Engineer: The target is an immunity protein from Pseudomonas, possibly one domain of it: MSIVEQIVKNESVEDVLTLFALNKGLPSLDMMFSRYRREVIISGEFLRVYRRLFDEGVLAPGDNIIAAKGPNWKEPKFLSDKRYAV

The starting binder is a nanobody, numbered sequentially along its chain: EVQLVESGGGLVQPGGSLRLSCTTSTSGSIIASAGWYRQAPGKQRELVASIFASGLPMYADSMKGRFTISRDNARNTVFLEMNNLTTEDTAVYYCNAKVEIESFDLENYWGQGTQVTVSS

This is the structural model for those sequences.
């Protein structure tokens, strides 16, 4: 089981997107949840949370359709706790 | 190799409609999204609509309510239905596909473009 799969399956949608949106565009993020946690897509939670993170200033528009850190960005707890190796 | 074949452009009067289509072929690669961008003279290329592998559609705010994107998975074809067209919709419309080349890394592929002209 890859580290990406573990994070997507185990962490909140908010925390996953707070980290991964900095490196992956929306189609990649959609594909991650579709592959590993499809109920998040079906329920509409994925897009609701993604848009809320921009509205709340956690994410901001970045270059090349990849998000940047917003003024309220905060490192997700799973990363600061080092729950996943390498 | 990834190939995109697009069709459906042309000349239409204001208030009219057009349907664009784009068929994407791959050698087993996963298409993460497919959709349409457009470029009017003197302007930058802009997103019109896209549809993700999940089936989730996304539209640029300016297109809401007039344009509909849909997908036929059996034929790997996406359609853009454009209604109530105005002269501001005149542009070259490009099919775009984002294809996975490595774990969640995507590469863009583009069609040749099809002209849409809205004119009295």
């Amino acid at each position: 089981m890859s580290i990406v799969e573990q994070i997507v399956k185990n962490e909140s949608v908010e925390d996953v997107l707070t980290l991964f949106a900095l490196n992956k565009g929306l189609p990649s993020l959609d594909m991650m949840f579709s592959r590993y946690r499809r109920e998040v897509i079906i329920s509409g939670e994925f897009l609701r949370v993604y848009r809320r993170l921009f509205d709340e200033g956690v994410l901001a528009p970045g270059d090349n359709i990849i998000a940047a850190k917003g003024p309220n960005w905060k490192e997700p707890k799973f990363l600061s706790d080092k729950r996943y190796a390498v | 190799e990834v190939q995109l074949v697009e069709s459906g452009g042309g000349l239409v009067q204001p208030g009219g409609s057009l349907r664009l289509s784009c068929t994407t072929s791959t050698s087993g690669s996963i298409i993460a999204s497919a959709g349409w961008y457009r470029q009017a003279p003197g302007k930058q290329r802009e997103l019109v609509a896209s549809i993700f592998a999940s089936g989730l559609p996304m539209y640029a705010d300016s297109m809401k309510g007039r344009f509909t994107i849909s997908r036929d998975n059996a034929r790997n074809t996406v359609f853009l239905e454009m209604n109530n067209l105005t002269t501001e919709d005149t542009a070259v419309y490009y099919c775009n596909a984002k294809v996975e080349i490595e774990s969640f890394d995507l590469e863009n592929y583009w069609g040749q473009g099809t002209q849409v002209t809205v004119s009295s």

Analyst: All structures and changes in binding here are computed predictions, unconfirmed by measurement.

Engineer: What happens with leucine 56 to tyrosine in the binder's CDR2 loop, plus phenylalanine 104 to tyrosine in CDR3?

Analyst: The mutant ranks far lower, so the starting design remains the incumbent. Tyr56 keeps the contact with target Leu47. Phe104 lies against target Val4, Met31, Met32, Arg35 and Tyr36; Tyr104 keeps most of that packing and adds hydrogen bonds to Arg35 and Tyr36. Binder Lys98 loses target Pro27. A hydroxyl may be costly in this largely nonpolar pocket, but either substitution could be responsible.

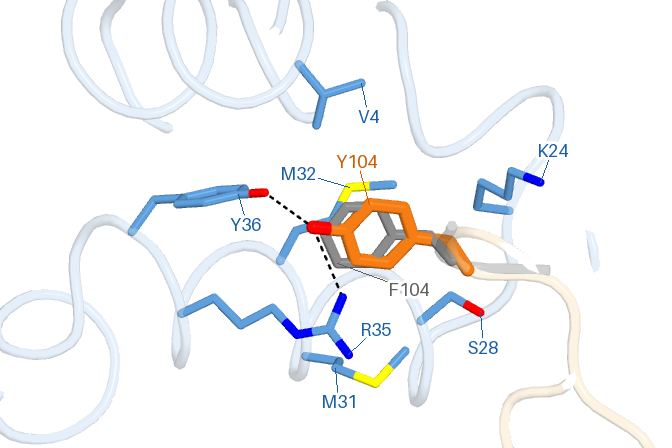
Phenylalanine 104 to tyrosine near target Met31, Arg35 and Tyr36, with the old side chain gray, the new one orange and target residues blue. Dashes in these pictures mark polar contacts in a single prediction; the text counts only contacts that most of the models share.

Engineer: How about serine 33 to asparagine in CDR1, with aspartate 105 to glycine in CDR3?

Analyst: Predicted affinity is much lower, and no reliable pose emerges. In the incumbent, Ser33 rests on target Pro27 and Asp105 forms a salt bridge with target Lys24. Glycine removes that charge and may loosen the loop, while asparagine could crowd the proline.

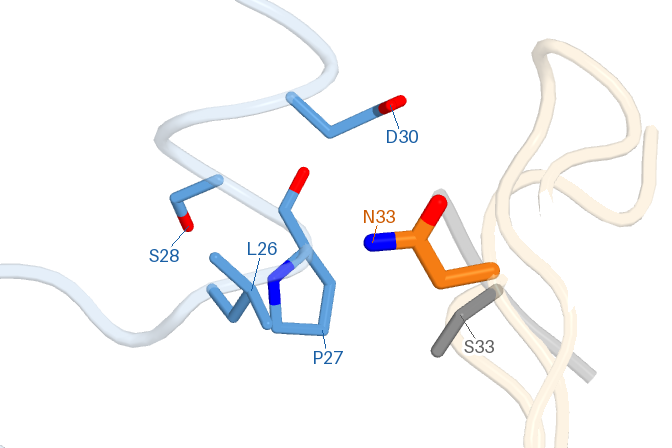
Serine 33 to asparagine, overlaid on the incumbent's pose near target Pro27 and Asp30.

Engineer: And phenylalanine 52 to leucine with serine 54 to arginine, both in CDR2?

Analyst: That pair is far inferior by the score. Phe52 covers target Leu26, Pro27 and Asp30; here Leu52 misses Leu26, which binder Met58 picks up. Arg54 replaces serine's hydrogen bond to Asp30 with a salt bridge and reaches target Ile41, while binder Lys98 leaves Pro27. The salt bridge may not repay the cost of confining a long, charged side chain.

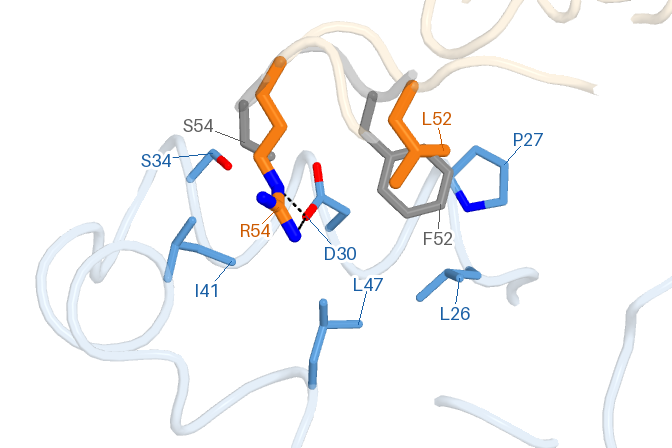
Serine 54 to arginine and phenylalanine 52 to leucine, with target Leu26, Pro27, Asp30 and Ile41.

Engineer: What of phenylalanine 104 to leucine and aspartate 105 to glutamate?

Analyst: They are predicted to destabilize the complex severely, leaving its arrangement uncertain. Leucine remains hydrophobic but lacks the flat ring that spans the target's Met31, Met32 and Tyr36. Glutamate keeps the charge that pairs with target Lys24, at a longer reach. Shape may matter as much as chemical class here.

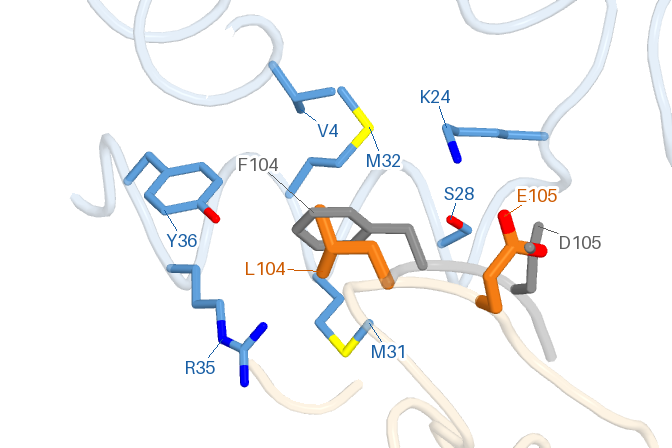
Phenylalanine 104 to leucine and aspartate 105 to glutamate, with target Lys24, Met31, Met32 and Tyr36.

Engineer: Suppose alanine 32 to tyrosine, in CDR1, accompanies phenylalanine 52 to leucine.

Analyst: This mutant ranks lower. Ala32 touches target Met31, and tyrosine extends to Ser34 and Arg35 as well, while Leu52 misses target Leu26. The binder shifts: its Ala53 and Ser54 gain contacts, but Ser33 and Lys98 lose target Pro27, and Leu56 loses target Leu47. The bulky ring may be pushing it out of place.

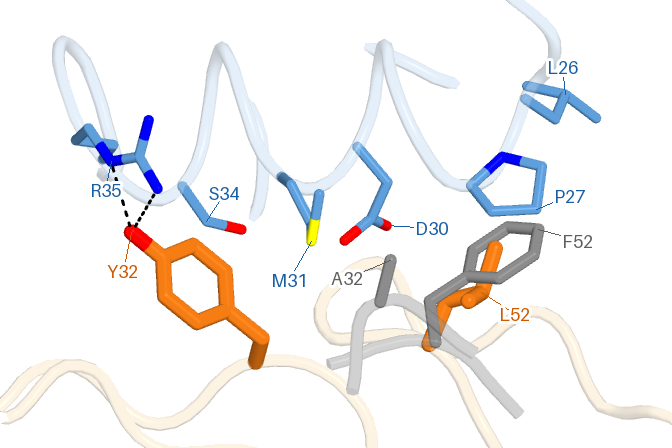
Phenylalanine 52 to leucine and alanine 32 to tyrosine, with target Pro27, Met31, Ser34 and Arg35.

Engineer: In CDR3, what about glutamate 100 to arginine and serine 103 to tyrosine?

Analyst: Binding is predicted to weaken sharply, with no dependable pose. Glu100 lies on target Met31 and pairs with Arg35, so arginine would turn an attraction into a likely repulsion. Ser103 only grazes target Lys24, and the much larger tyrosine could add its own penalty.

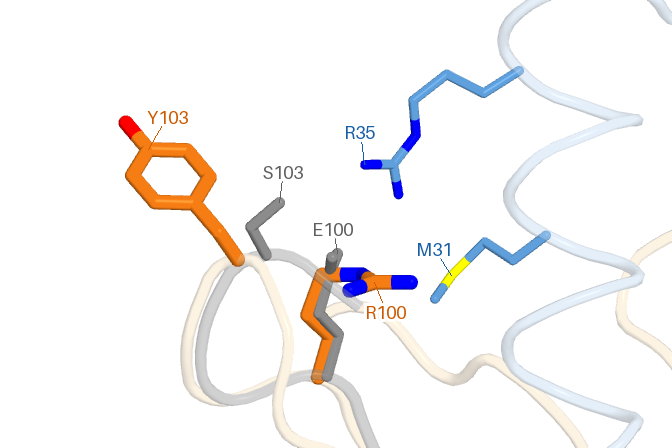
Glutamate 100 to arginine and serine 103 to tyrosine, overlaid on the incumbent's pose near target Met31 and Arg35.

Engineer: How does serine 33 to threonine fare with leucine 106 to phenylalanine in CDR3?

Analyst: It is inferior by the score. Thr33 still meets target Pro27, and Phe106 adds target Met31 to leucine's contacts with Pro27 and Ser28. Binder Ile30 also gains Met31, and backbone hydrogen bonds appear to target Asp30 and Arg38. These gains don't explain the decline.

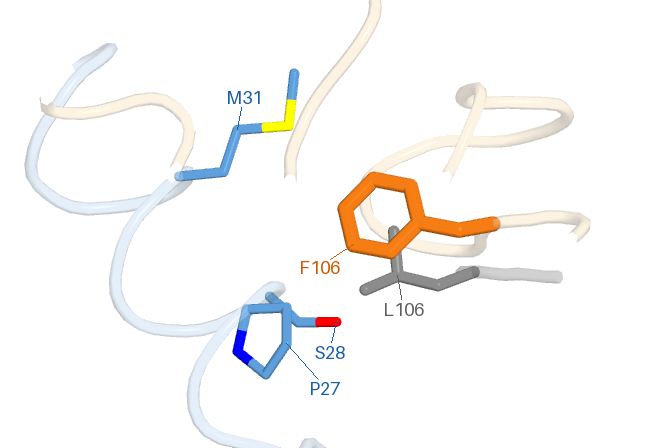
Leucine 106 to phenylalanine beside target Pro27, Ser28 and Met31.

Engineer: Take phenylalanine 52 to arginine together with phenylalanine 104 to glutamate.

Analyst: The pair ranks far lower and cannot be placed with confidence. Both rings cover largely nonpolar surface, around target Leu26 and Pro27 for one and Met31 and Met32 for the other. Opposite charges lie nearby, on target Asp30 and Arg35, but stripping water from the new charged groups probably costs too much.

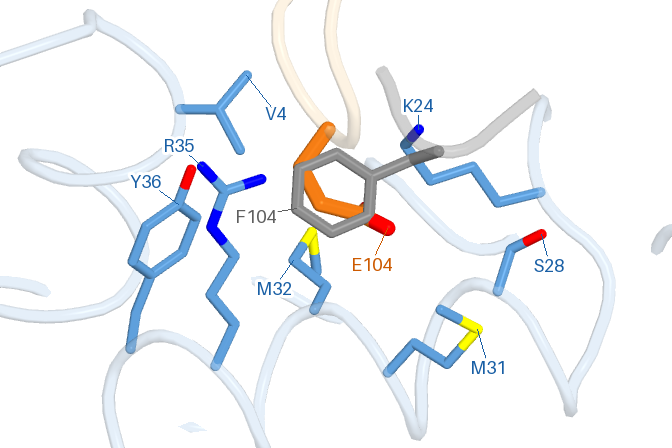
Phenylalanine 104 to glutamate among target Val4, Met31, Met32 and Arg35.

Engineer: What follows from lysine 98 to methionine and aspartate 105 to tryptophan, both in CDR3?

Analyst: Predicted affinity is lower. Met98 rests on target Pro27 as lysine does, so that contact needs no charge. Trp105 gives up the salt bridge with target Lys24 and finds no lasting partner, which is the likelier cause.

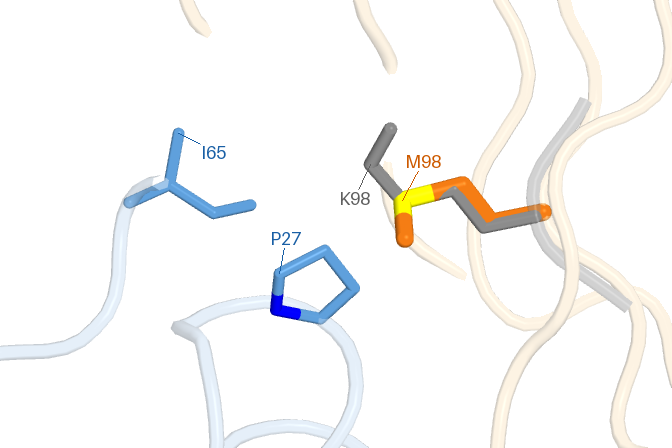
Lysine 98 to methionine near target Pro27 and Ile65.

Engineer: And phenylalanine 52 to glycine, with alanine 53 to proline next door?

Analyst: They are predicted to destabilize the complex. Gly52 merely brushes target Pro27 and Asp30, whereas Pro53 presses on Asp30 and Met31, going beyond alanine's faint contact. The pose moves and CDR2 gains backbone hydrogen bonds to Asp30, but binder Ala32 and Lys98 lose their packing, and Phe104 loses its backbone hydrogen bond to target Ser28. Filling the space the ring leaves may disturb the other loops.

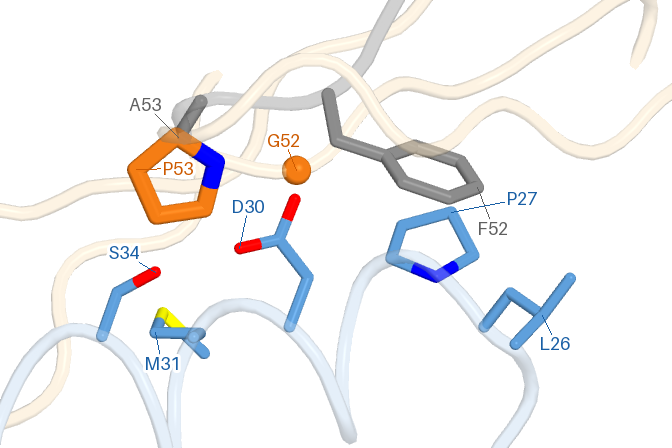
Phenylalanine 52 to glycine and alanine 53 to proline, with target Pro27, Asp30 and Met31.

Engineer: What about alanine 32 to glycine and lysine 98 to alanine?

Analyst: That mutant is greatly inferior by the score, and its pose is unresolved. The substitutions trim away carbon atoms that touch target Met31 and Pro27, respectively. Small as those contacts are, they may help seat both loops.

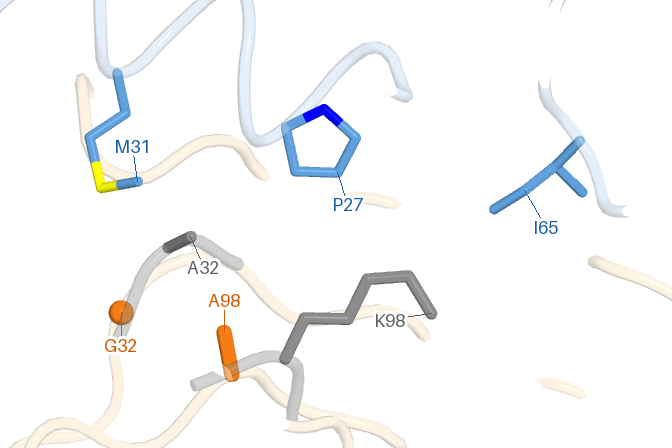
Lysine 98 to alanine and alanine 32 to glycine, overlaid on the incumbent's pose near target Pro27 and Met31.

Engineer: Consider serine 33 to alanine, with methionine 58 to leucine in CDR2.

Analyst: The ranking is essentially unchanged, and the incumbent stays. Ala33 keeps target Pro27, suggesting that serine's hydroxyl is dispensable. Leu58 gives up methionine's contact with target Leu47 and only skims Leu26, apparently at little cost, unless the two effects cancel.

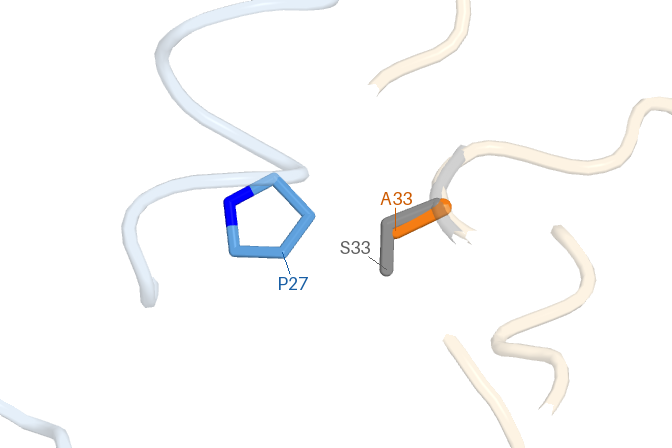
Serine 33 to alanine beside target Pro27.

Engineer: How do lysine 98 to aspartate and phenylalanine 104 to valine compare?

Analyst: Their predicted affinity is far lower, with no trustworthy placement. Aspartate offers a short, charged group where lysine's carbon chain meets target Pro27. Valine is probably too small to bridge target Val4, Met32 and Tyr36 as the ring does.

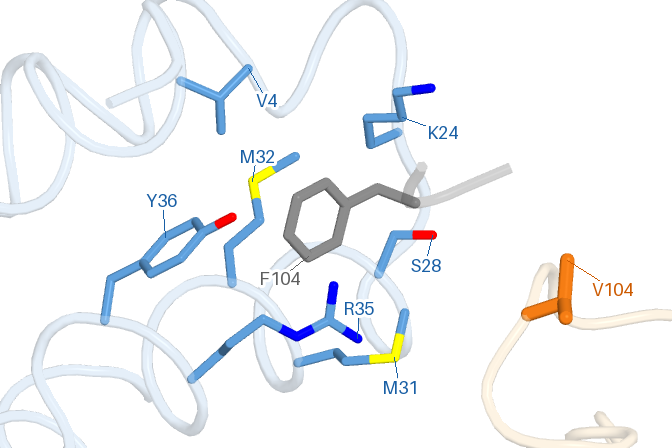
Phenylalanine 104 to valine, overlaid on the incumbent's pose among target Val4, Met31, Met32 and Tyr36.

Engineer: What if serine 54 to arginine comes with methionine 58 to phenylalanine?

Analyst: It ranks much lower, and no convincing pose forms. Arginine replaces the compact hydrogen-bond partner of target Asp30, and a rigid ring replaces the flexible chain on target Leu47. Both mutants with Arg54 fare poorly, which casts suspicion on it without isolating it.

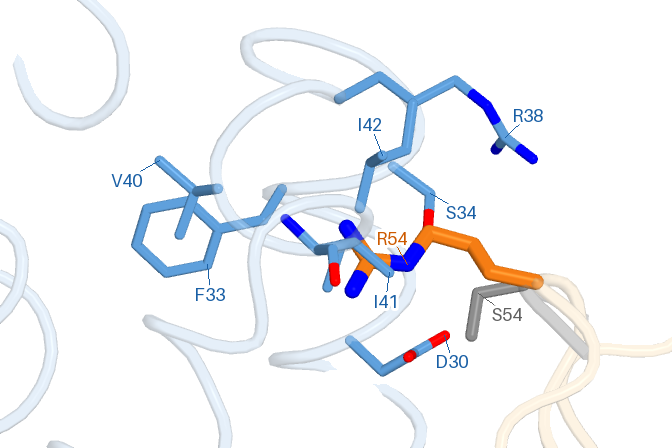
Serine 54 to arginine, overlaid on the incumbent's pose near target Asp30, Ser34, Arg38 and Ile41.

Engineer: And glutamate 100 to aspartate, with phenylalanine 104 to glutamine?

Analyst: These are predicted to weaken binding greatly, and the binder's position is unclear. Aspartate keeps the charge but may fall short of target Arg35. Glutamine puts a polar amide where the ring lies against the target's methionines.

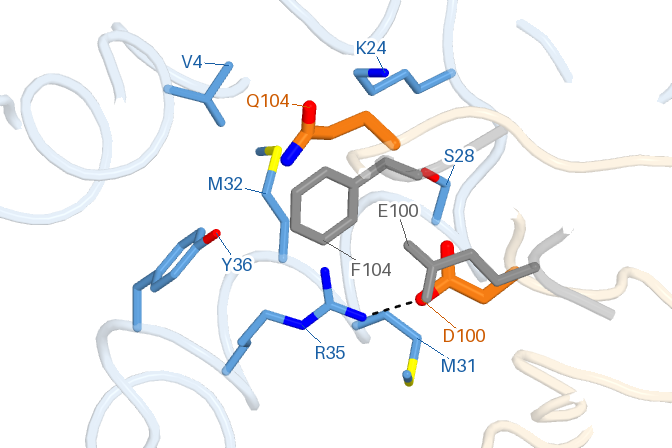
Phenylalanine 104 to glutamine and glutamate 100 to aspartate, with target Met31, Met32 and Arg35.

Engineer: In CDR1, what do isoleucine 30 to proline and alanine 34 to valine do?

Analyst: The mutant ranks higher and becomes the incumbent. Binder Pro30, like isoleucine, only grazes target Met31 and Arg35, and binder position 34 has no steady target contact either way. Binder Ser54 gains target Ile41, while Ser33 loses target Pro27. The contacts explain little; proline may stiffen the loop, or valine may support it from within.

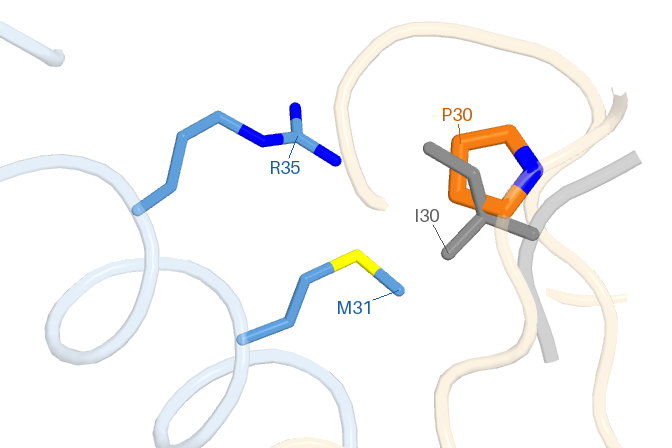
Isoleucine 30 to proline near target Met31 and Arg35.

Engineer: On that incumbent, what about alanine 32 to aspartate and phenylalanine 104 to methionine?

Analyst: The complex is predicted to be strongly destabilized, with no reliable pose. Ala32 now touches both target Pro27 and Met31, an unpromising setting for a charge. Methionine is hydrophobic, but its flexible chain may not fill the pocket by target Met32 and Tyr36 as the ring does.

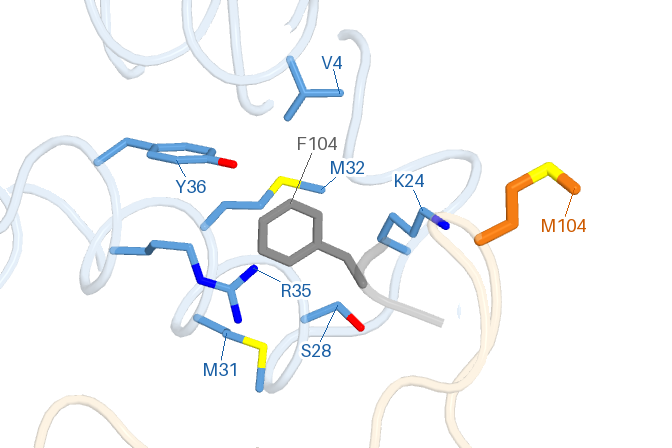
Phenylalanine 104 to methionine, overlaid on the incumbent's pose among target Val4, Met31, Met32 and Tyr36.

Engineer: How about leucine 56 to arginine with serine 103 to tyrosine?

Analyst: That is far inferior by the score. Leu56 lies against target Phe46 and Leu47; arginine keeps only Leu47, and binder Ser54 loses target Ile41. Tyr103 goes well beyond serine's glancing contact, touching target Val4 and hydrogen bonding to Ser2 and Tyr36. A charge on the hydrophobic patch may outweigh those gains, though the earlier Tyr103 mutant also fares badly.

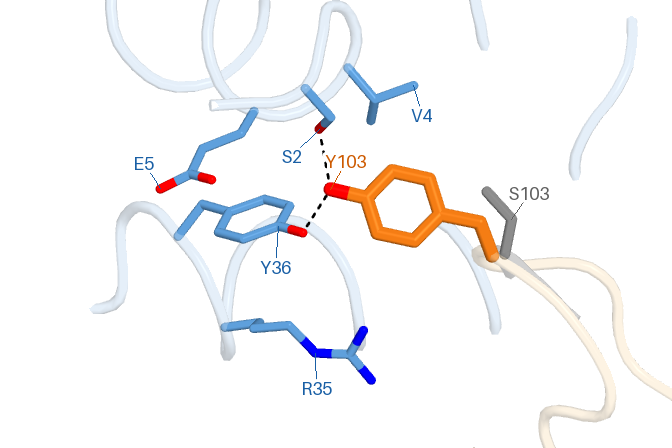
Serine 103 to tyrosine near target Ser2, Val4 and Tyr36.

Engineer: And phenylalanine 52 to leucine with alanine 53 to glycine?

Analyst: Predicted affinity is higher, and this mutant becomes the incumbent. Leu52 now keeps all of the ring's partners, target Leu26, Pro27 and Asp30, while Gly53, like alanine, scarcely meets Asp30. Binder Ser33 regains Pro27 and Met58 gains Leu26, though Ser54 loses target Ile41. Leucine misses Leu26 in two earlier mutants, so its fit seems to depend on context, perhaps on glycine's flexibility or the CDR1 changes.

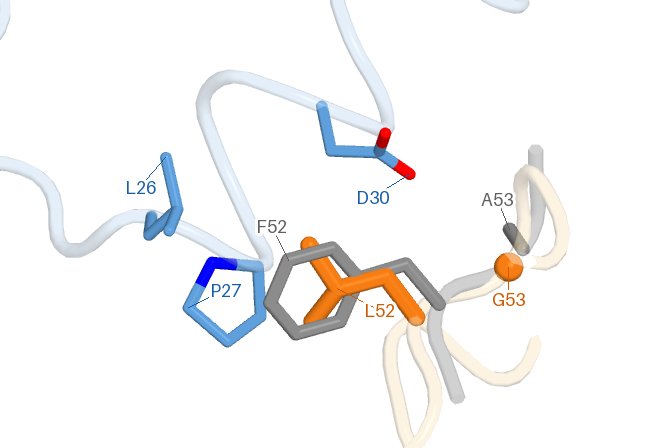
Phenylalanine 52 to leucine and alanine 53 to glycine, with target Leu26, Pro27 and Asp30.

Engineer: Which design comes out best overall?

Analyst: That one, which ranks higher than the start and has a confidently predicted interface. It carries isoleucine 30 to proline, alanine 34 to valine, phenylalanine 52 to leucine and alanine 53 to glycine: EVQLVESGGGLVQPGGSLRLSCTTSTSGSPIASVGWYRQAPGKQRELVASILGSGLPMYADSMKGRFTISRDNARNTVFLEMNNLTTEDTAVYYCNAKVEIESFDLENYWGQGTQVTVSS

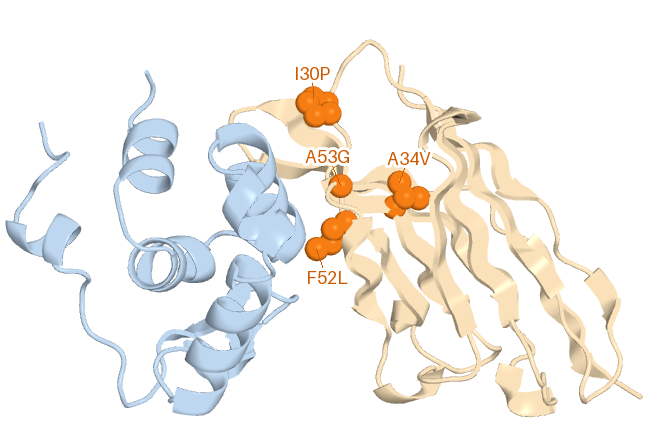
The final complex, with the target pale blue, the binder pale orange and side chains that differ from the start as orange spheres.

Engineer: What does this target want from a binder?

Analyst: The predictions favor close nonpolar packing on its helical surface, flanked by a few polar contacts. Every mutant carries two substitutions, so individual preferences remain inferences.

Binder Phe104 appears central, filling the pocket of target Val4, Met31, Met32, Arg35 and Tyr36 while its backbone hydrogen bonds to Ser28. Every mutant replacing it ranks far lower. Around it, the predictions favor Glu100 opposite target Arg35 and Asp105 opposite target Lys24.

Target Pro27 is the other hub. It suits small side chains at binder positions 32 and 33, the long chain of Lys98, and leucines at 52 and 106. Along CDR2, compact Ser54 suits target Asp30, while hydrophobic Leu56 and Met58 cover target Leu47 and Leu26.

The predictions argue against charges on nonpolar patches, bulk at positions 32, 54 and 103, and cutting 32 or 52 down to glycine. Extra contacts alone are a poor guide: both improvements include substitutions with little target contact, which may help by shaping the loops.